A nanobody against a Chelatococcus 4'-phosphopantetheinyl transferase

The target was the 4'-phosphopantetheinyl transferase of Chelatococcus, with the sequence: MPPWPADGEVHVWSATLDEGDWAQAEGILGSDEVAKAAAYRFAHDGARFSRARILRRLVLARYLGCAAGDIAFGETGIRRPCLADREGARVQGLDFNTSRSADMALIAVASGMRVGIDIEVARVMDDIDEIARQHFHVNEWLAIAGERAPAAKQNVFLRCWTRKEALTKAMGVGLHLPLHAFFVGTEPEAAPFRAFFDVDPSGQPGWWLTDLSVPPAYAALASDGVPKRLHLWRMRL

The starting nanobody, numbered sequentially along its chain like the target, was: DVQLQASGGGSVQAGGSLRLSCVASQNVDSFGQLGWYRQVPGSQRERVALIFGGLILYAGSVEGRFTISRDNAKNSIYLQMNNLKPEDSAVYYCRATDERDYWGQGTQVTVSS

Predicted structure:
């Protein structure tokens, strides 16, 4: 069992959804998860959805010390999943967030901090300049627009995008916070760093960003405290 | 393969409204980008509206008049077109992308003055 996350510690789990033996764990899914998986017309999309939900349950069960099928989920804020007890109340002390792109999935787990996580595998991307111009911070879209090589432009865009998505997930604000109202930097960063807000919507807490190394994807972690220690593990089935 | 079926086009007088629909053969939340494009004969397709993640883009010529939306339960994306102008006349195509690019067959919108 992984140790409970220490203060300032974040645990990140990764999995490759197209690999491994997931069939033995399919029985842990709830009826709503089974129904959502069945709504996909193509088998590989449904399989990836199911396996991401299995991964979420298996990882959290290791911390909670219960059967993975018995974990209850609720919502906090704007449609953000959280842990719930049998009465439906939010379980305190542990926060998590998930993201998947293509066959890759990530889960962040922390105690005493809110976390958000985002992963993006490169894909067909048009309109990068227009998305950045209309929605990103001015310094972000200027950096993106200044990249002449298409691959370099996409790299800067995906770096900014994953950082912004992780941050808004950690905050639980969804679309209520415009992405141009804060700056997440444009360059790779080796250490955790603070997001900059033109006008801080909360007025108080620091929001921190950490780049994650999960090649070939872009990934970022956001937290409402400095992540003093980061563990990155792979779940193998 | 993913299939997109566009509908809702037709003829209206200037100032009128139309609602375009596009039904996908899989859940629309599995796509990174969803959009509506239009094409007048002899011209290139132009972006009308786009959803990227939670972000929305509109062409300047339609901003404030058109609204793109999606309904995950119905596997559909929509384009609500209000205060239509003759220059909005075109074939409208829906588009969805993940690792590949998918286009609907198009639906004709004709706005008479």
């Amino acid at each position: 069992m992984p140790p409970w996350p220490a203060d300032g510690e974040v645990h990140v789990w990764s999995a490759t959804l197209d690999e491994g033996d997931w069939a033995q764990a399919e029985g842990i899914l709830g009826s709503d998860e089974v129904a959502k998986a069945a709504a996909y017309r193509f088998a590989h999309d449904g399989a990836r959805f199911s396996r991401a939900r299995i991964l979420r349950r298996l990882v959290l069960a290791r911390y909670l010390g219960c059967a993975a099928g018995d974990i209850a989920f609720g919502e906090t804020g704007i449609r953000r999943p959280c842990l719930a007890d049998r009465e439906g109340a939010r379980v305190q002390g542990l926060d998590f967030n998930t993201s998947r792109s293509a066959d890759m999935a990530l889960i962040a787990v922390a105690s005493g901090m809110r976390v958000g996580i985002d992963i993006e595998v490169a894909r067909v991307m048009d309109d990068i300049d227009e998305i950045a111009r209309q929605h990103f911070h001015v310094n972000e879209w200027l950096a993106i627009a200044g990249e002449r090589a298409p691959a370099a432009k996409q790299n800067v865009f995906l770096r900014c995008w994953t950082r912004k998505e992780a941050l808004t997930k950690a905050m639980g604000v969804g679309l209520h916070l415009p992405l141009h109202a804060f700056f997440v930097g444009t360059e790779p960063e080796a250490a955790p760093f603070r997001a900059f807000f033109d006008v801080d919507p909360s007025g108080q807490p620091g929001w921190w960003l950490t780049d994650l190394s999960v090649p070939p994807a872009y990934a970022a972690l956001a937290s409402d405290g400095v992540p003093k220690r980061l563990h990155l593990w792979r779940m193998r089935l | 393969d993913v299939q997109l079926q566009a509908s809702g086009g037709g003829s209206v007088q200037a100032g009128g409204s139309l609602r375009l629909s596009c039904v996908a053969s899989q859940n629309v939340d599995s796509f990174g980008q969803l959009g509506w494009y239009r094409q007048v004969p002899g011209s290139q397709r132009e972006r009308v509206a786009l959803i990227f993640g939670g972000l929305i883009l509109y062409a300047g010529s339609v901003e404030g008049r058109f609204t793109i939306s999606r309904d995950n339960a119905k596997n559909s994306i929509y384009l609500q077109m209000n205060n239509l102008k003759p220059e909005d006349s075109a074939v409208y195509y829906c588009r969805a992308t993940d690792e590949r690019d998918y286009w609907g067959q198009g639906t004709q919108v004709t706005v008479s003055s």

All structures and binding effects described here were computed, and experiments would be needed to confirm them.

The first mutant, G32Q in CDR1, scored about level with the starting design. Glycine had only grazed target R123, whereas glutamine lay against it and hydrogen-bonded to both R123 and E120. Elsewhere, binder D98 gained a backbone hydrogen bond to target R123 and binder S25 lost one to target R41. The new polar contacts brought no net predicted benefit, and the starting design remained the current lead.

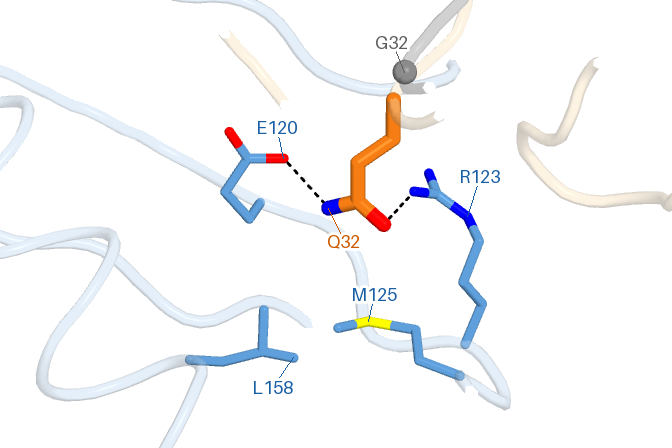
G32Q beside target E120, R123, M125 and L158, with the old side chain in gray, the new one in orange and target residues in blue. In every panel, a dashed line is a polar contact in that particular model; a bond that most other predictions lack is treated as absent in the text.

L57Y, in CDR2, was predicted to destabilize the complex. The leucine had rested on target E130, I131 and Q134, and the mutant could not be placed reliably. This helical surface may have lacked room for a rigid aromatic ring.

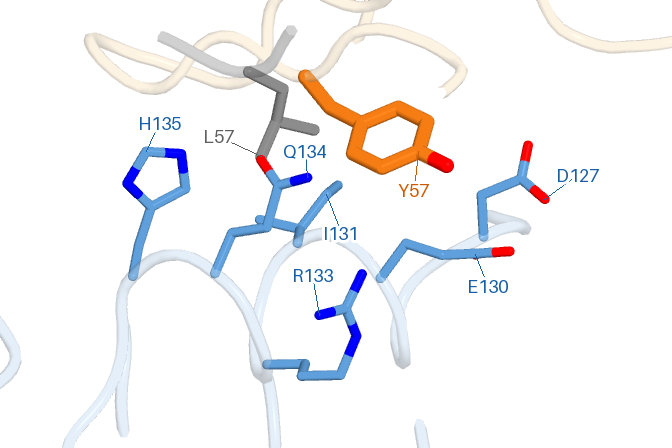
L57Y with target E130, I131, Q134 and their neighbours.

Predicted affinity decreased with N27R in CDR1. The asparagine had made only marginal contact with target A39 and Y40, and the mutant had no dependable binding geometry, so the contacts did not explain the loss.

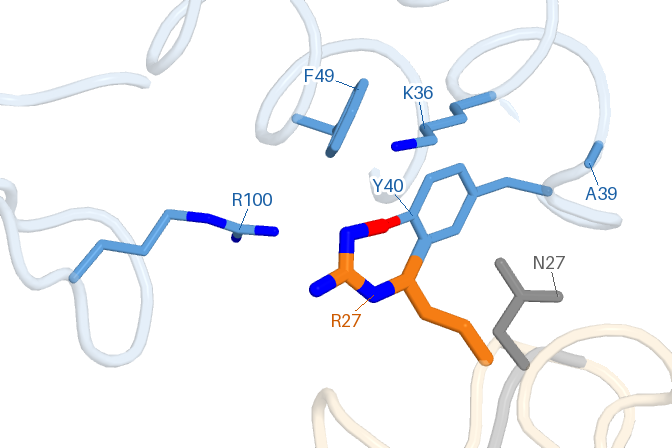
N27R near target K36, A39 and Y40.

G54P, in CDR2, scored below the current lead. The glycine had sat just within reach of target W161 and L175. No trustworthy complex emerged with proline, whose ring may have restricted a backbone conformation that the loop needed.

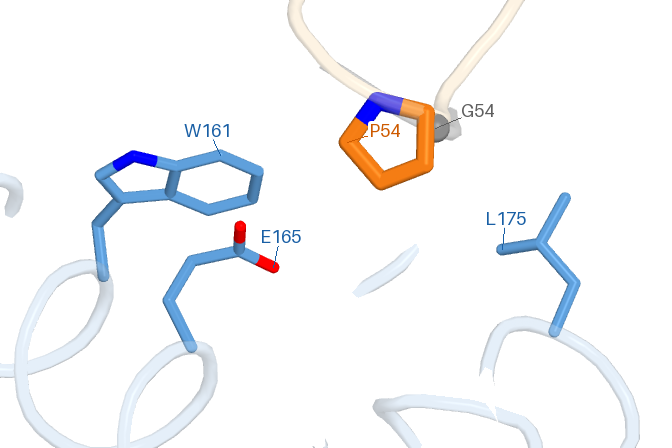
G54P facing target W161, E165 and L175.

At the next CDR2 position, L55F gave a poorer predicted binder. Leucine had nestled among target H135, W161 and L179, while the mutant's placement was uncertain. Since phenylalanine is also hydrophobic, its size or flat shape was the likelier problem.

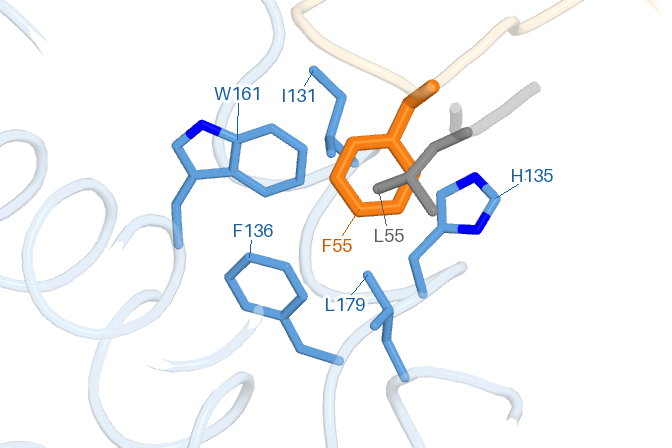
L55F among target H135, F136, W161 and L179.

L55N also lowered predicted affinity, again without a reliable structure. Asparagine is close to leucine in size, but its amide was probably a poor partner for target W161 and L179. Taken with L55F, this suggested that both shape and nonpolar character mattered here.

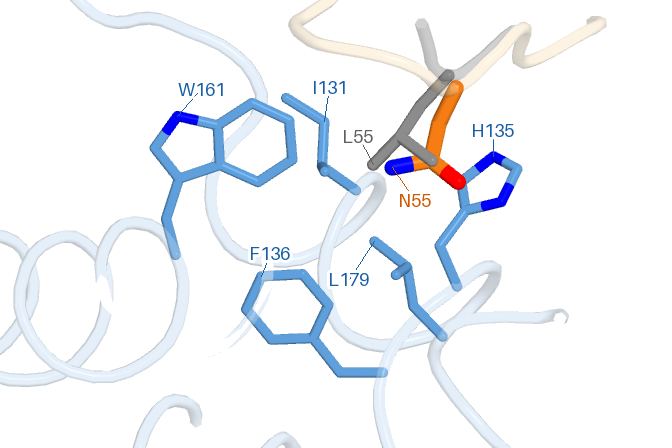
L55N laid onto the earlier design's pose, with target H135, W161 and L179.

The CDR2 mutation F52L was predicted to destabilize the complex. Phenylalanine had spanned a hydrophobic patch formed by target M125, I131, F157 and W161. The mutant could not be positioned with confidence, but a smaller side chain would plausibly cover less of that patch and forgo aromatic interactions.

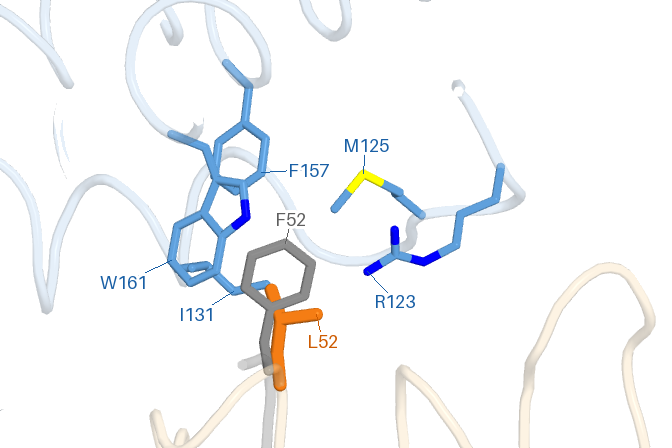
F52L against target M125, I131, F157 and W161.

G32F, in CDR1, increased predicted affinity. Where glycine had scarcely reached target R123, the ring packed against R123, M125 and L158. Binder S25 exchanged its backbone hydrogen bond to target R41 for contact with F42, binder N27 gained a backbone hydrogen bond to target D45, and binder Q33 met target M125. Because glutamine had made little difference here, the gain seemed to come from covering nonpolar surface. This mutant became the current lead.

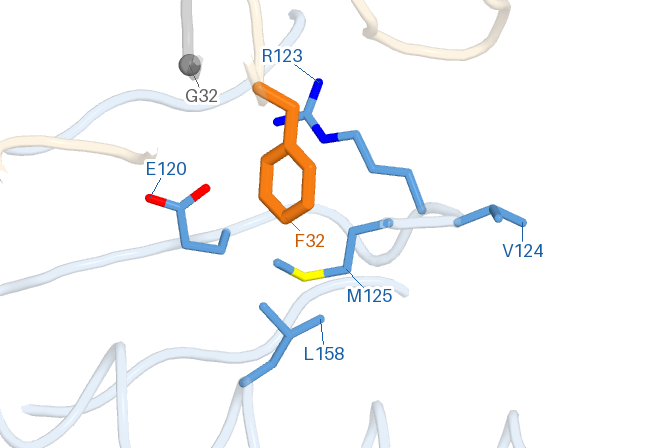
G32F with target R123, M125 and L158.

On that background, L55P in CDR2 scored far below the current lead and yielded no credible binding mode. Proline probably could not replace leucine's contacts with target H135, W161 and L179. It may also have distorted the adjacent backbone, where binder I56 hydrogen-bonded to target H135.

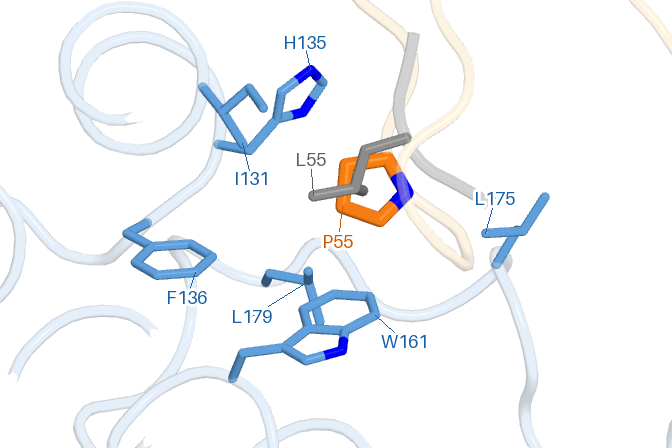
L55P surrounded by target H135, W161, L175 and L179.

E99F, in CDR3, was predicted to stabilize the complex. Glutamate had only brushed target A102, whereas phenylalanine lay across A102, V121 and R123. The loop also engaged target V124: binder T97 packed against it and hydrogen-bonded to its backbone, and binder D98 paired with it backbone to backbone. Binder L50 lost contact with target D127. The ring probably suited this partly nonpolar surface better than a carboxylate and helped seat the loop. The current lead became G32F/E99F.

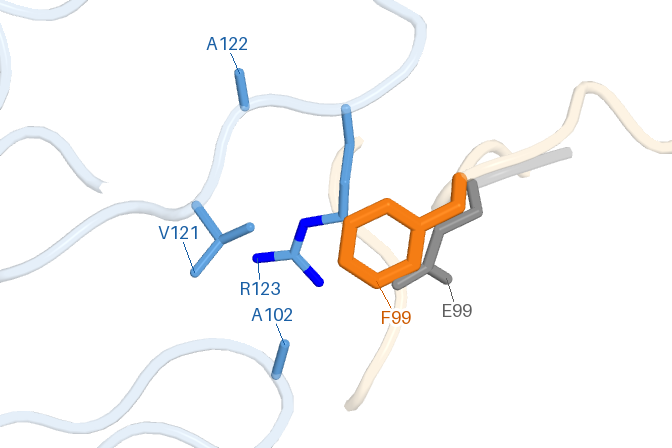
E99F beside target A102, V121, A122 and R123.

Q33Y, in CDR1, made a poorer predicted binder. Tyrosine kept glutamine's hydrogen bond to the backbone of target D126, but packed against D126 instead of M125. The nanobody shifted, and although its D1 gained a backbone hydrogen bond to target R41, its N27 and L50 lost contact with target Y40 and I131, respectively, and its T97 lost the hydrogen bond to target V124. Accommodating the ring apparently came at a cost across the interface.

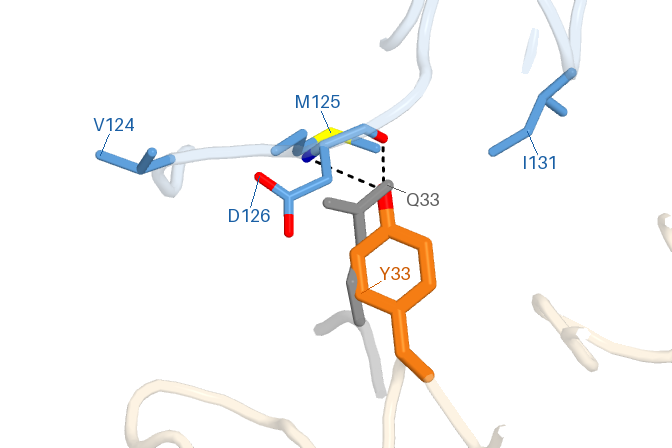
Q33Y near target V124, M125, D126 and I131.

With F32I in CDR1, predicted affinity decreased. Isoleucine still touched target R123 and M125 but fell short of L158. Binder L50 regained target D127, yet binder Q33 lost target M125, and both CDR3 hydrogen bonds to target V124 disappeared. Hydrophobicity alone therefore seemed insufficient without the reach of the ring.

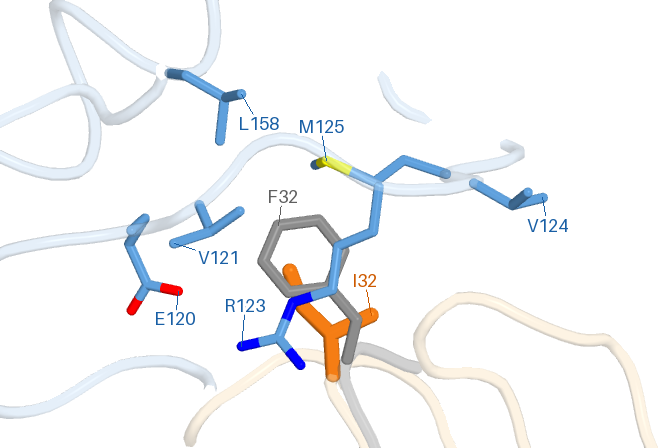
F32I with target R123, V124, M125 and L158.

F99V, in CDR3, was predicted to destabilize the complex severely, and its binding geometry was unresolved. Valine is nonpolar but short, and presumably could not bridge target A102, V121 and R123 as phenylalanine had.

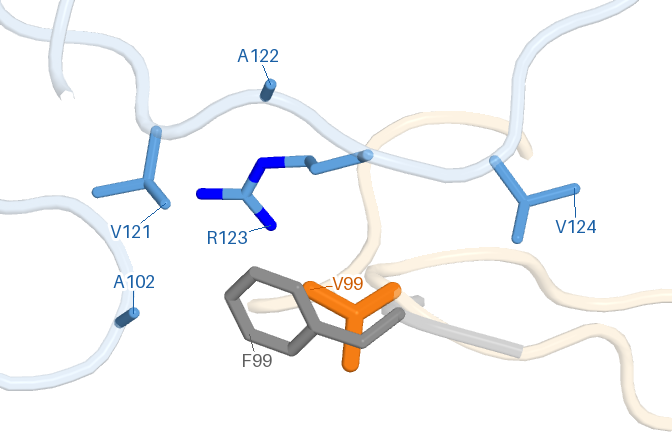
F99V next to target A102, V121 and R123.

The neighbouring CDR3 mutant, R100N, was a far poorer predicted binder. Arginine had made only glancing contact with target V124, and the mutant could not be placed reliably. Direct contacts did not account for so large a loss, although the arginine may have supported the loop's conformation.

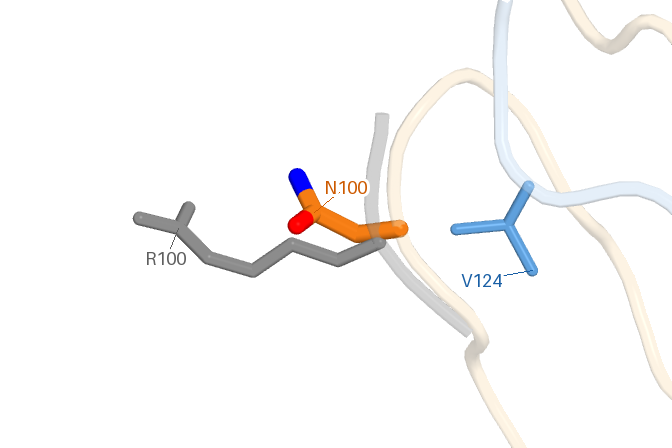
R100N laid onto the earlier design's pose, with target V124.

G54Y, in CDR2, scored far above the current lead. Glycine had barely reached target L175, while tyrosine packed against W161, E165 and L175 and hydrogen-bonded to E165. Binder L50 recovered contact with target D127, and binder F52 lost contact with target I131. Unlike proline, tyrosine could apparently fill the adjoining space without locking the backbone, offering a ring to the nonpolar residues and a hydroxyl to the carboxylate. The mutation was retained.

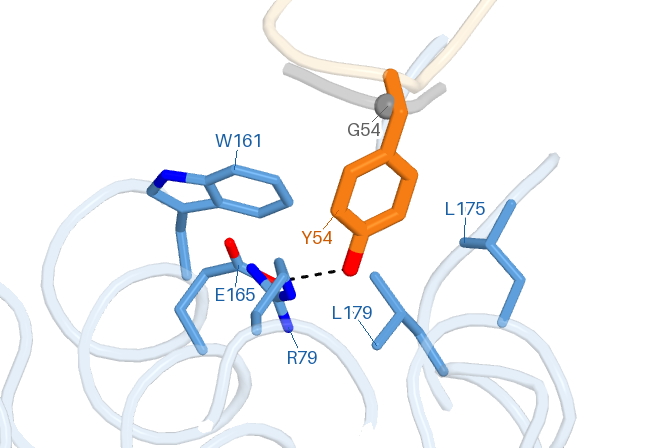
G54Y with target W161, E165, L175 and nearby residues.

The best design overall was G32F/G54Y/E99F, a far better predicted binder than the starting nanobody, with a confidently modelled interface. Its sequence was: DVQLQASGGGSVQAGGSLRLSCVASQNVDSFFQLGWYRQVPGSQRERVALIFGYLILYAGSVEGRFTISRDNAKNSIYLQMNNLKPEDSAVYYCRATDFRDYWGQGTQVTVSS

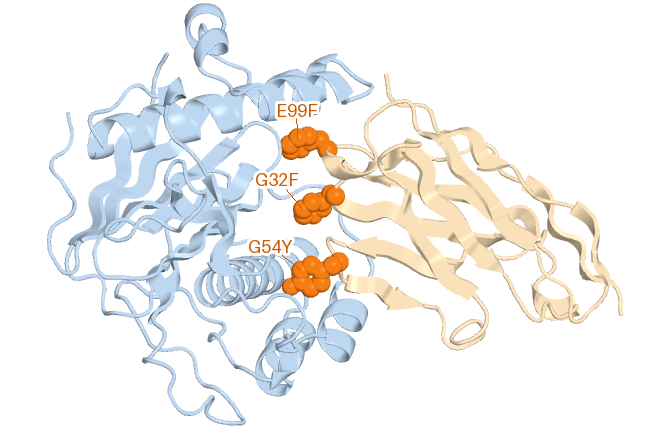
The final complex, with the target in pale blue, the binder in pale orange and the side chains of G32F/G54Y/E99F as orange spheres.

Overall, the predictions favored aromatic side chains from all three CDRs, added where the original residue had hardly touched the target. Binder F32 covered target R123, M125 and L158, binder F99 covered target A102, V121 and R123, and binder Y54 combined packing against target W161 and L175 with a hydrogen bond to E165. They also favored keeping the existing CDR2 residues: an aromatic F52 and an aliphatic L55 around target W161, and L57 along the helix bearing target E130 and Q134.

Polar contacts framed this core in the final model. Binder R47, R95 and D98 formed salt bridges with target D127, D126 and R123, respectively, although none was tested by mutation, and binder Q33, T97 and D98 hydrogen-bonded to the target backbone at D126 or V124. The predictions disfavored proline at binder positions 54 and 55, smaller aliphatic residues in place of the rings at 32, 52 and 99, rings at the already engaged positions 33, 55 and 57, and a polar amide at 55. Sparse contact did not guarantee that a position was free to change, since binder N27 and R100 both scored above the replacements tried.